Fitting a minibinder to a ParE-like toxin

The site on this target, a bacterial ParE-like toxin domain protein from a type II toxin-antitoxin system, posed a mixed chemical problem. A binder had to cover hydrophobic side chains, pair with an exposed strand edge and accommodate the charged residues around both. All structures and binding effects described here were computed, not observed.

Target sequence: MKVYETQKFRRLREKLKSNTEKDALKNAIVEVVKNPLAYKKLKGEFKDMRRYKYTIDGQERRLIFKIEGDILYLVSFGPREGIYK

Starting minibinder of 72 residues: EESAWDEFVREARRLARENGITASEAADMLFREAAARAEARALSGSSSSSSSDDVFVYDEDGLEELLRELDQ

Here is the predicted structure of the unmutated complex.
């Protein structure tokens, strides 16, 4: 399996400040790499992408990825949309 | 505050409108073009990225290095 990380994704992970957030993202990537097909597909416009949900201090995060053959694309991570009220 | 996903969606939708395709097709086009550039860089021996849309390609050993960066 090959993993493709965009420069934007890399910049986002390099901006993480806390070890808690870094560890959570690391675990998310490890779990997705182990079995990318185990996680739910998104609904709507990007239904060929999937997400892995994780929680930091009671707040939900998502690692969004696309699996195509033996290539894993790391698309985005962070809080769900609509969670900032 | 807008999430990183919301930014991705907005950018994909903009590209889709410009090219008359779906947002999903626009995202696929972005990923495929970035992958092609990464492959071309590897063949030429260049290690530098020329665009913020470029990708870094990791095999199994490279993935372990990425994960170590998160351990720091």
């Amino acid at each position: 399996m090959k993993v493709y990380e965009t420069q934007k994704f890399r910049r986002l992970r390099e901006k993480l400040k806390s070890n808690t957030e870094k560890d959570a993202l690391k675990n998310a990537i490890v779990e997705v790499v182990k079995n990318p097909l185990a996680y739910k597909k998104l609904k709507g416009e990007f239904k060929d992408m999937r997400r892995y949900k994780y929680t930091i201090d009671g707040q939900e995060r998502r690692l969004i990825f696309k699996i195509e053959g033996d290539i894993l694309y790391l698309v985005s991570f962070g809080p769900r949309e609509g969670i900032y009220k | 505050e807008e999430s990183a996903w919301d930014e991705f969606v907005r950018e994909a939708r903009r590209l889709a409108r410009e090219n008359g395709i779906t947002a999903s097709e626009a995202a696929d086009m972005l990923f495929r073009e970035a992958a092609a550039r990464a492959e071309a860089r590897a063949l030429s021996g260049s290690s530098s990225s020329s665009s913020s849309d470029d990708v870094f390609v990791y095999d199994e050993d490279g993935l372990e290095e990425l994960l170590r960066e998160l351990d720091q």

The binder's first two helices covered target F46, M49 and V75. Its short strand ran beside target V3 to Q7, and its third helix lay against target K26, I29 and V33. Each variant was built on and compared with the reference, meaning the best design so far.

The first variant combined A23L in helix 2 with Y58F just after the strand. It showed a large predicted loss and was dropped. A23 had rested on target F46, while Y58 had hydrogen-bonded to target E5 and R10. The variant could not be placed reliably, so crowding by leucine and loss of the tyrosine hydroxyl were both possible causes.

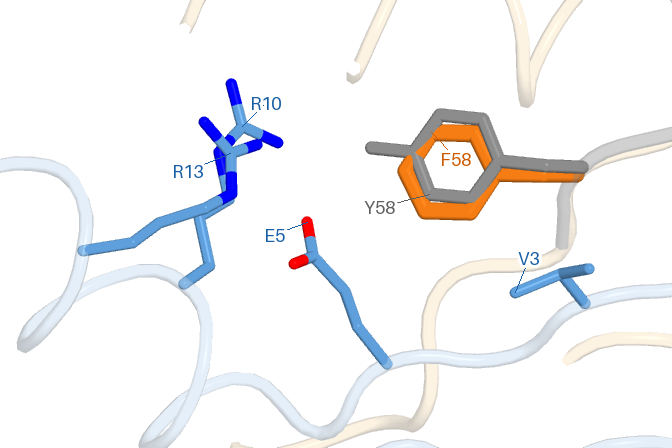
Y58F beside target V3, E5, R10 and R13, with the old side chain in gray, the new one in orange and the target's residues in blue. Throughout, dashed lines are the polar contacts of just the one model drawn; the text follows the consensus of the predictions, so the two can differ.

V57P in the strand came with L63F and L66M in helix 3. The predicted effect was neutral, and the reference stayed. Proline kept valine's contact with target Y4. F63 and M66 both reached target I29, but binder L67 lost it, suggesting that packing had merely been redistributed.

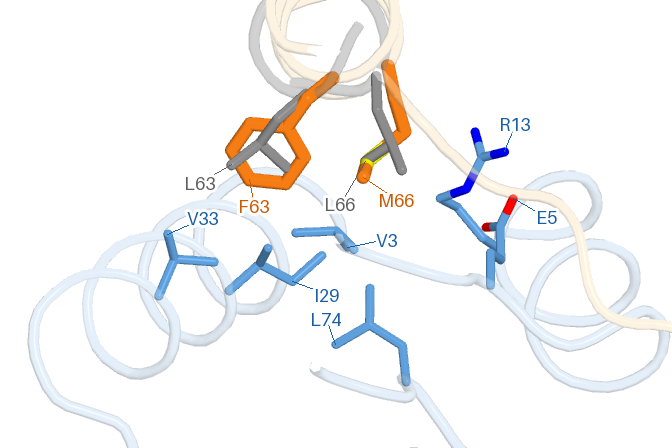
L63F and L66M with target V3, R13, I29 and V33.

Next, F31G in helix 2 was paired with S49A in the following loop. This variant underperformed badly in silico and was set aside without a dependable bound model. F31 had covered target M49, Y73 and V75, whereas S49 had only grazed target Q7. Glycine offers no side chain and tends to loosen helices, making it the likelier cause.

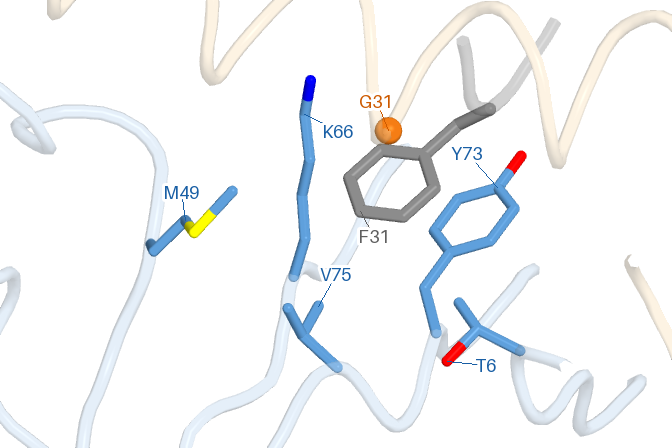
F31G with target M49, K66, Y73 and V75.

F31D, made with L67Y in helix 3, was expected to give a much weaker binder and was not kept. No trustworthy pose emerged. Aspartate would put a charge against a largely nonpolar patch, where shedding its water is costly. Tyrosine might also have fitted poorly where L67 had met target K26, I29 and V30.

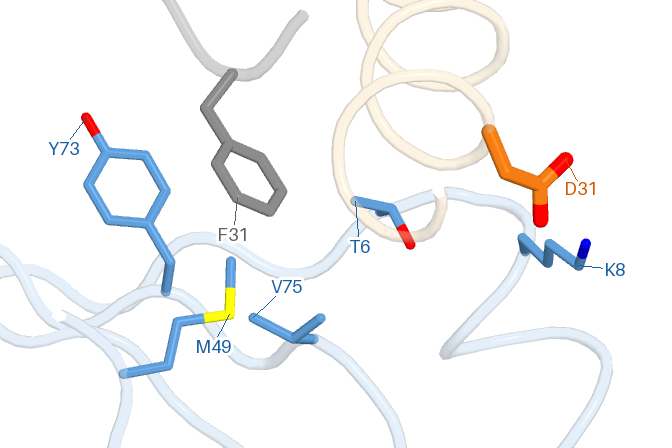
F31D, laid onto the earlier design's pose, with target M49, Y73 and V75.

With A23M and L63Y, the modelled interface deteriorated, and the starting design remained the reference. M23 touched target E45 as well as F46, and Y63 retained leucine's contacts with target V3 and V33. Elsewhere, packing against target E5, I29 and K22 diminished, perhaps because added bulk shifted the binder.

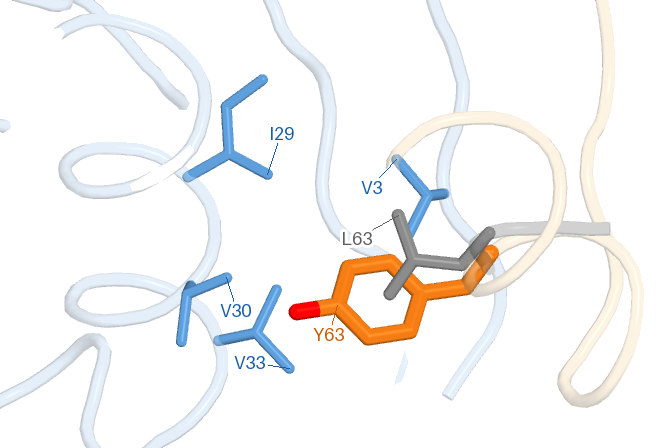
L63Y with target V3, I29, V30 and V33.

L63H and L67A, both in helix 3, produced a predicted loss and were discarded. H63 kept target V33 but gave up V3, while A67 kept target K26 but no longer reached I29 or V30. A polar ring and a methyl group probably covered this hydrophobic surface less well than the leucines had.

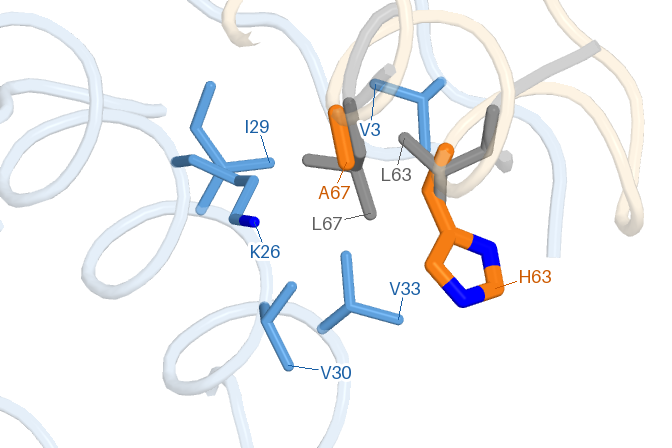
L63H and L67A with target V3, K26, I29, V30 and V33.

A variant carrying S24N in helix 2, F56I in the strand and L66M outperformed the reference in silico and replaced it. N24 preserved serine's hydrogen bond to target D48 and added packing against target F46 and D48. I56, whose branched side chain suits strands, kept the backbone bond to target E5 and the contacts with target Q7 and R10. M66 still lay on target R13. The longer reach of asparagine may have helped, although no change was tested alone.

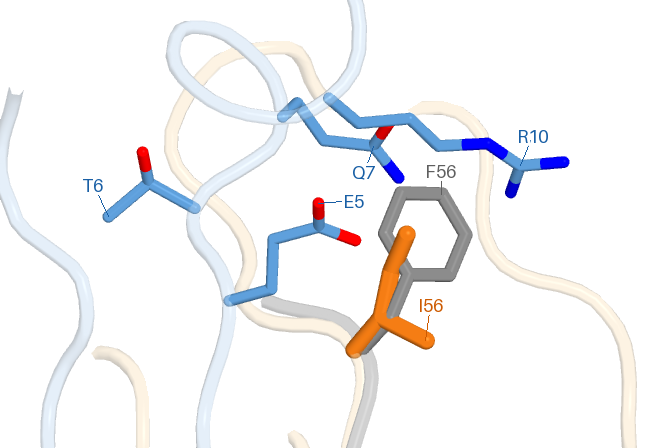
F56I with target E5, T6, Q7 and R10.

D6E in helix 1 and V57P together gave a predicted gain, and both were carried forward. The contacts explained little. Position 6 went from brushing target E81 to brushing G82, position 57 stayed on target Y4, and binder M66 picked up target I29. Proline might have stiffened the strand usefully, though it had earlier been part of a neutral variant.

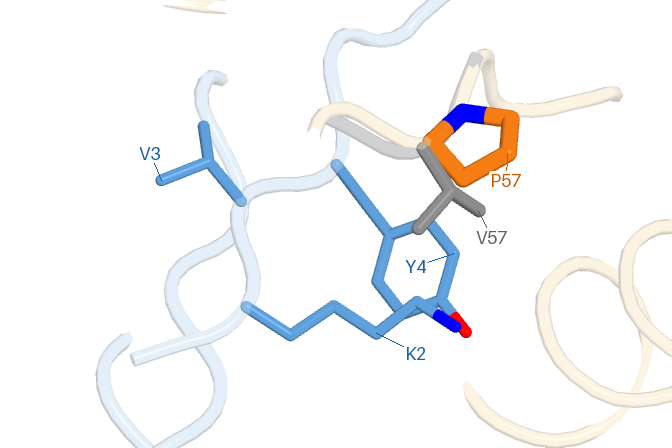
V57P with target K2, V3 and Y4.

W5H in helix 1 was then combined with N24Y and A38Y in helix 2. The predicted effect was strongly negative, so the reference stood. W5 had nestled among target L42, F46, M49, I64 and V75, a pocket that the smaller, more polar histidine would probably fill poorly. N24Y also put the hydrogen bond to target D48 at risk, while A38 had hardly met target Y4. Without a reliable pose, these explanations remained tentative.

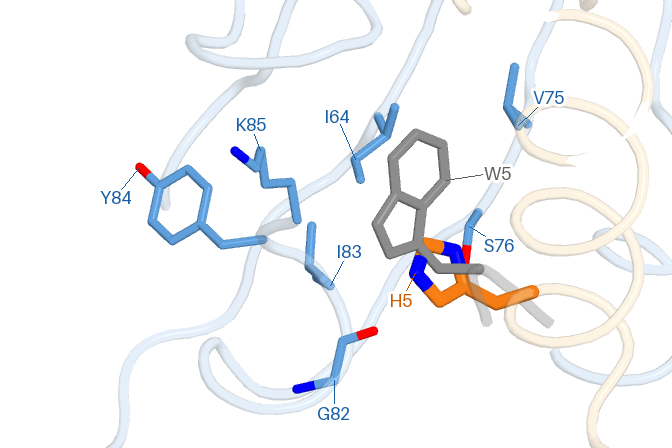
W5H, laid onto the earlier design's pose, with target I64, V75, S76 and I83.

F31L and the loop change S52G left predicted binding about the same and were not adopted. Leucine gave up target M49 but held target K66, Y73 and V75, and position 52 remained marginal to the interface. The patch apparently accepted a hydrophobic side chain without an aromatic ring.

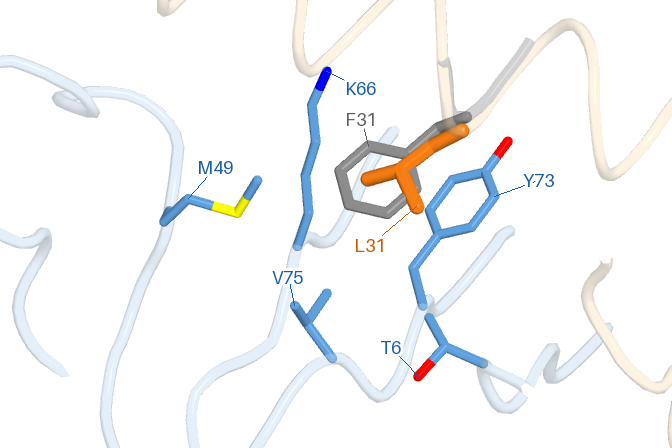
F31L with target M49, K66, Y73 and V75.

E7A in helix 1 and D54V just before the strand brought a large predicted loss and were rejected. E7 had leaned on target K8 and formed a salt bridge with target R11, whereas alanine scarcely reached K8. V54 retained the backbone bond to target Q7. Removing two acidic side chains near this basic stretch plausibly cost electrostatic attraction.

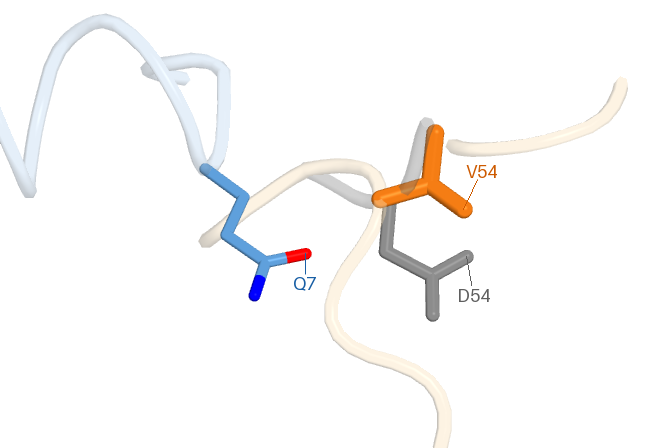
D54V with target Q7.

When E6I, F31L and Y58L were made together, the modelled interface improved, giving a new reference. I6 settled against target E81, where glutamate would have offered a like charge, and L31 again lost only target M49. L58 gave up the hydrogen bond to target E5 but still lay against it, and added packing on target V3 to its backbone bond there. Binder V9 also reached target I83, and binder N24 bonded to the backbone of target K47 and D48. The hydroxyl at 58 thus seemed dispensable, casting more suspicion on A23L in the first variant.

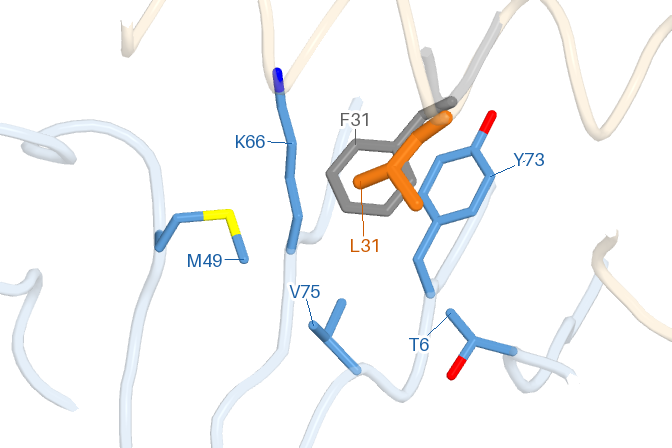
F31L with target T6, M49, K66, Y73 and V75.

The helix 2 pair L31M and A35E underperformed by a wide margin in silico and was abandoned, with no credible bound arrangement. L31 had sat on target K66, Y73 and V75, and A35 against target Y4 and Y73. Since methionine remains hydrophobic, a larger, charged residue pressed against the tyrosines seemed the likelier problem, although either change could have contributed.

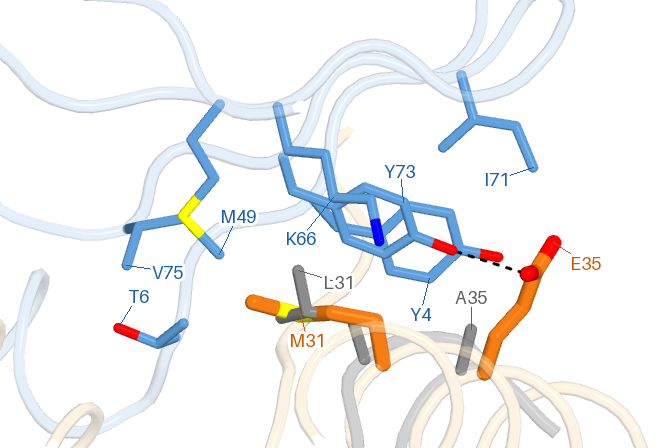
L31M and A35E with target Y4, K66, Y73 and V75.

A variant with A4N and I6F in helix 1 and D28P in helix 2 was expected to be a weaker binder and went no further. N4 traded target S76 for L12, and F6 lost isoleucine's contact with target E81. P28 gave up the salt bridge to target K66 and, lacking a backbone amide hydrogen, may also have distorted its helix.

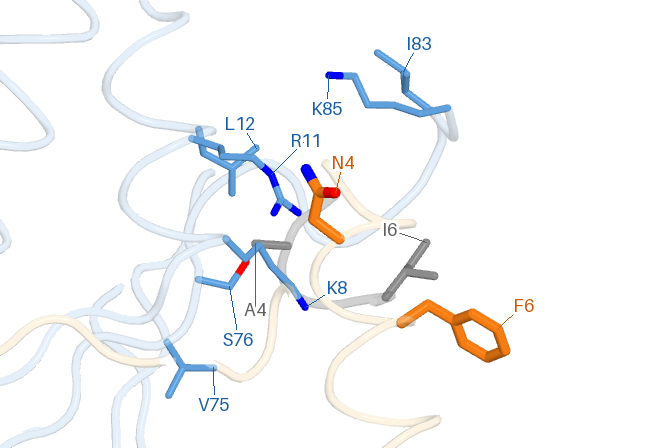
A4N and I6F with target K8, L12, S76 and I83.

S49A and L63Y were then tried as a pair. The predicted effect was positive, and both entered the reference. A49 only skimmed target Q7, while Y63 added target I29 to the existing V33 contact, and binder L67 moved from target I29 to K26. Tyrosine may have covered this helix more fully. Both changes had appeared in earlier predicted losses, which could have reflected their partners or the different surrounding sequence.

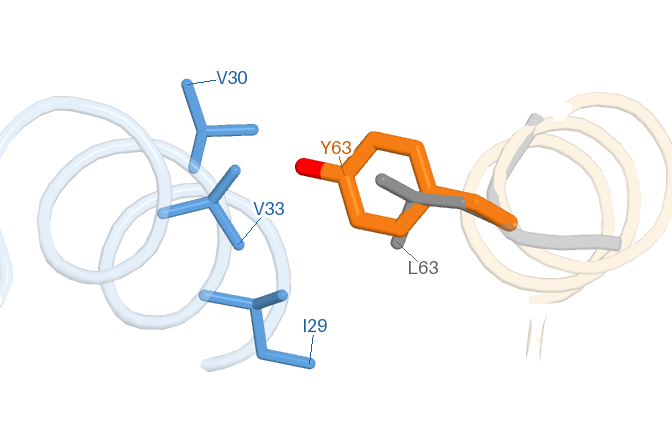
L63Y with target I29, V30 and V33.

I6E with S52G led to a predicted loss, leaving the reference unchanged. E6 had no lasting contact where isoleucine had met target E81, and binder V9 lost target I83. G52 kept only a faint touch on target Q7. Because S52G had earlier belonged to a neutral variant, lost packing at position 6 was the more plausible cause.

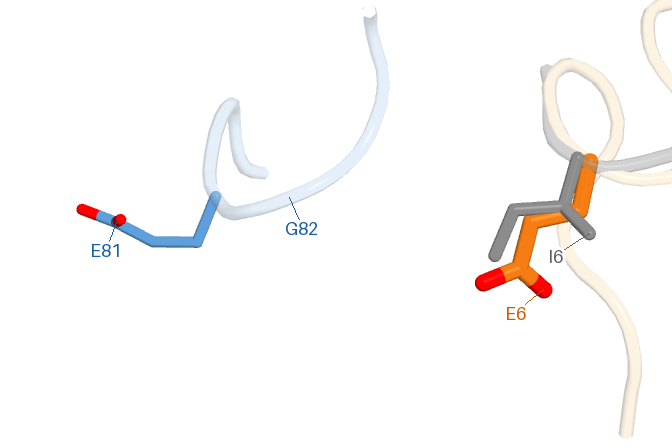
I6E with target E81 and G82.

The best design overall was therefore the one that added S49A and L63Y. It also carried D6I (by way of glutamate), S24N, F31L, F56I, V57P, Y58L and L66M. It far outperformed the start in silico, and its interface was modelled with confidence.

Final sequence: EESAWIEFVREARRLARENGITANEAADMLLREAAARAEARALSGSSSASSSDDVIPLDEDGYEEMLRELDQ

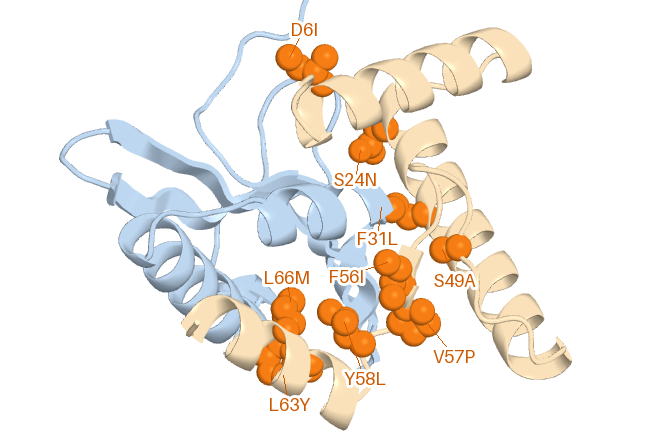
The whole final complex, with the target in pale blue, the binder in pale orange and the side chains that differ from the start as orange spheres.

For this target, the predictions favored a hydrophobic center, with binder W5 in the pocket around target F46, M49 and V75, and leucine or phenylalanine at binder position 31. They favored alanine at the close approaches of 23 and 35, isoleucine at 6, and asparagine at 24 to bond with the target loop around D48. Binder residues 54 to 58 supplied backbone pairing and accepted nonpolar side chains at 56 to 58, while binder Y63, M66 and L67 covered the target helix around I29. Acidic residues at 7, 28 and possibly 54 suited the basic rim. The changes to avoid, all inferred from combined variants, were shrinking W5 or L67, placing glycine or a charge at 31, enlarging 23 or 35, putting proline at 28, and stripping those acidic side chains.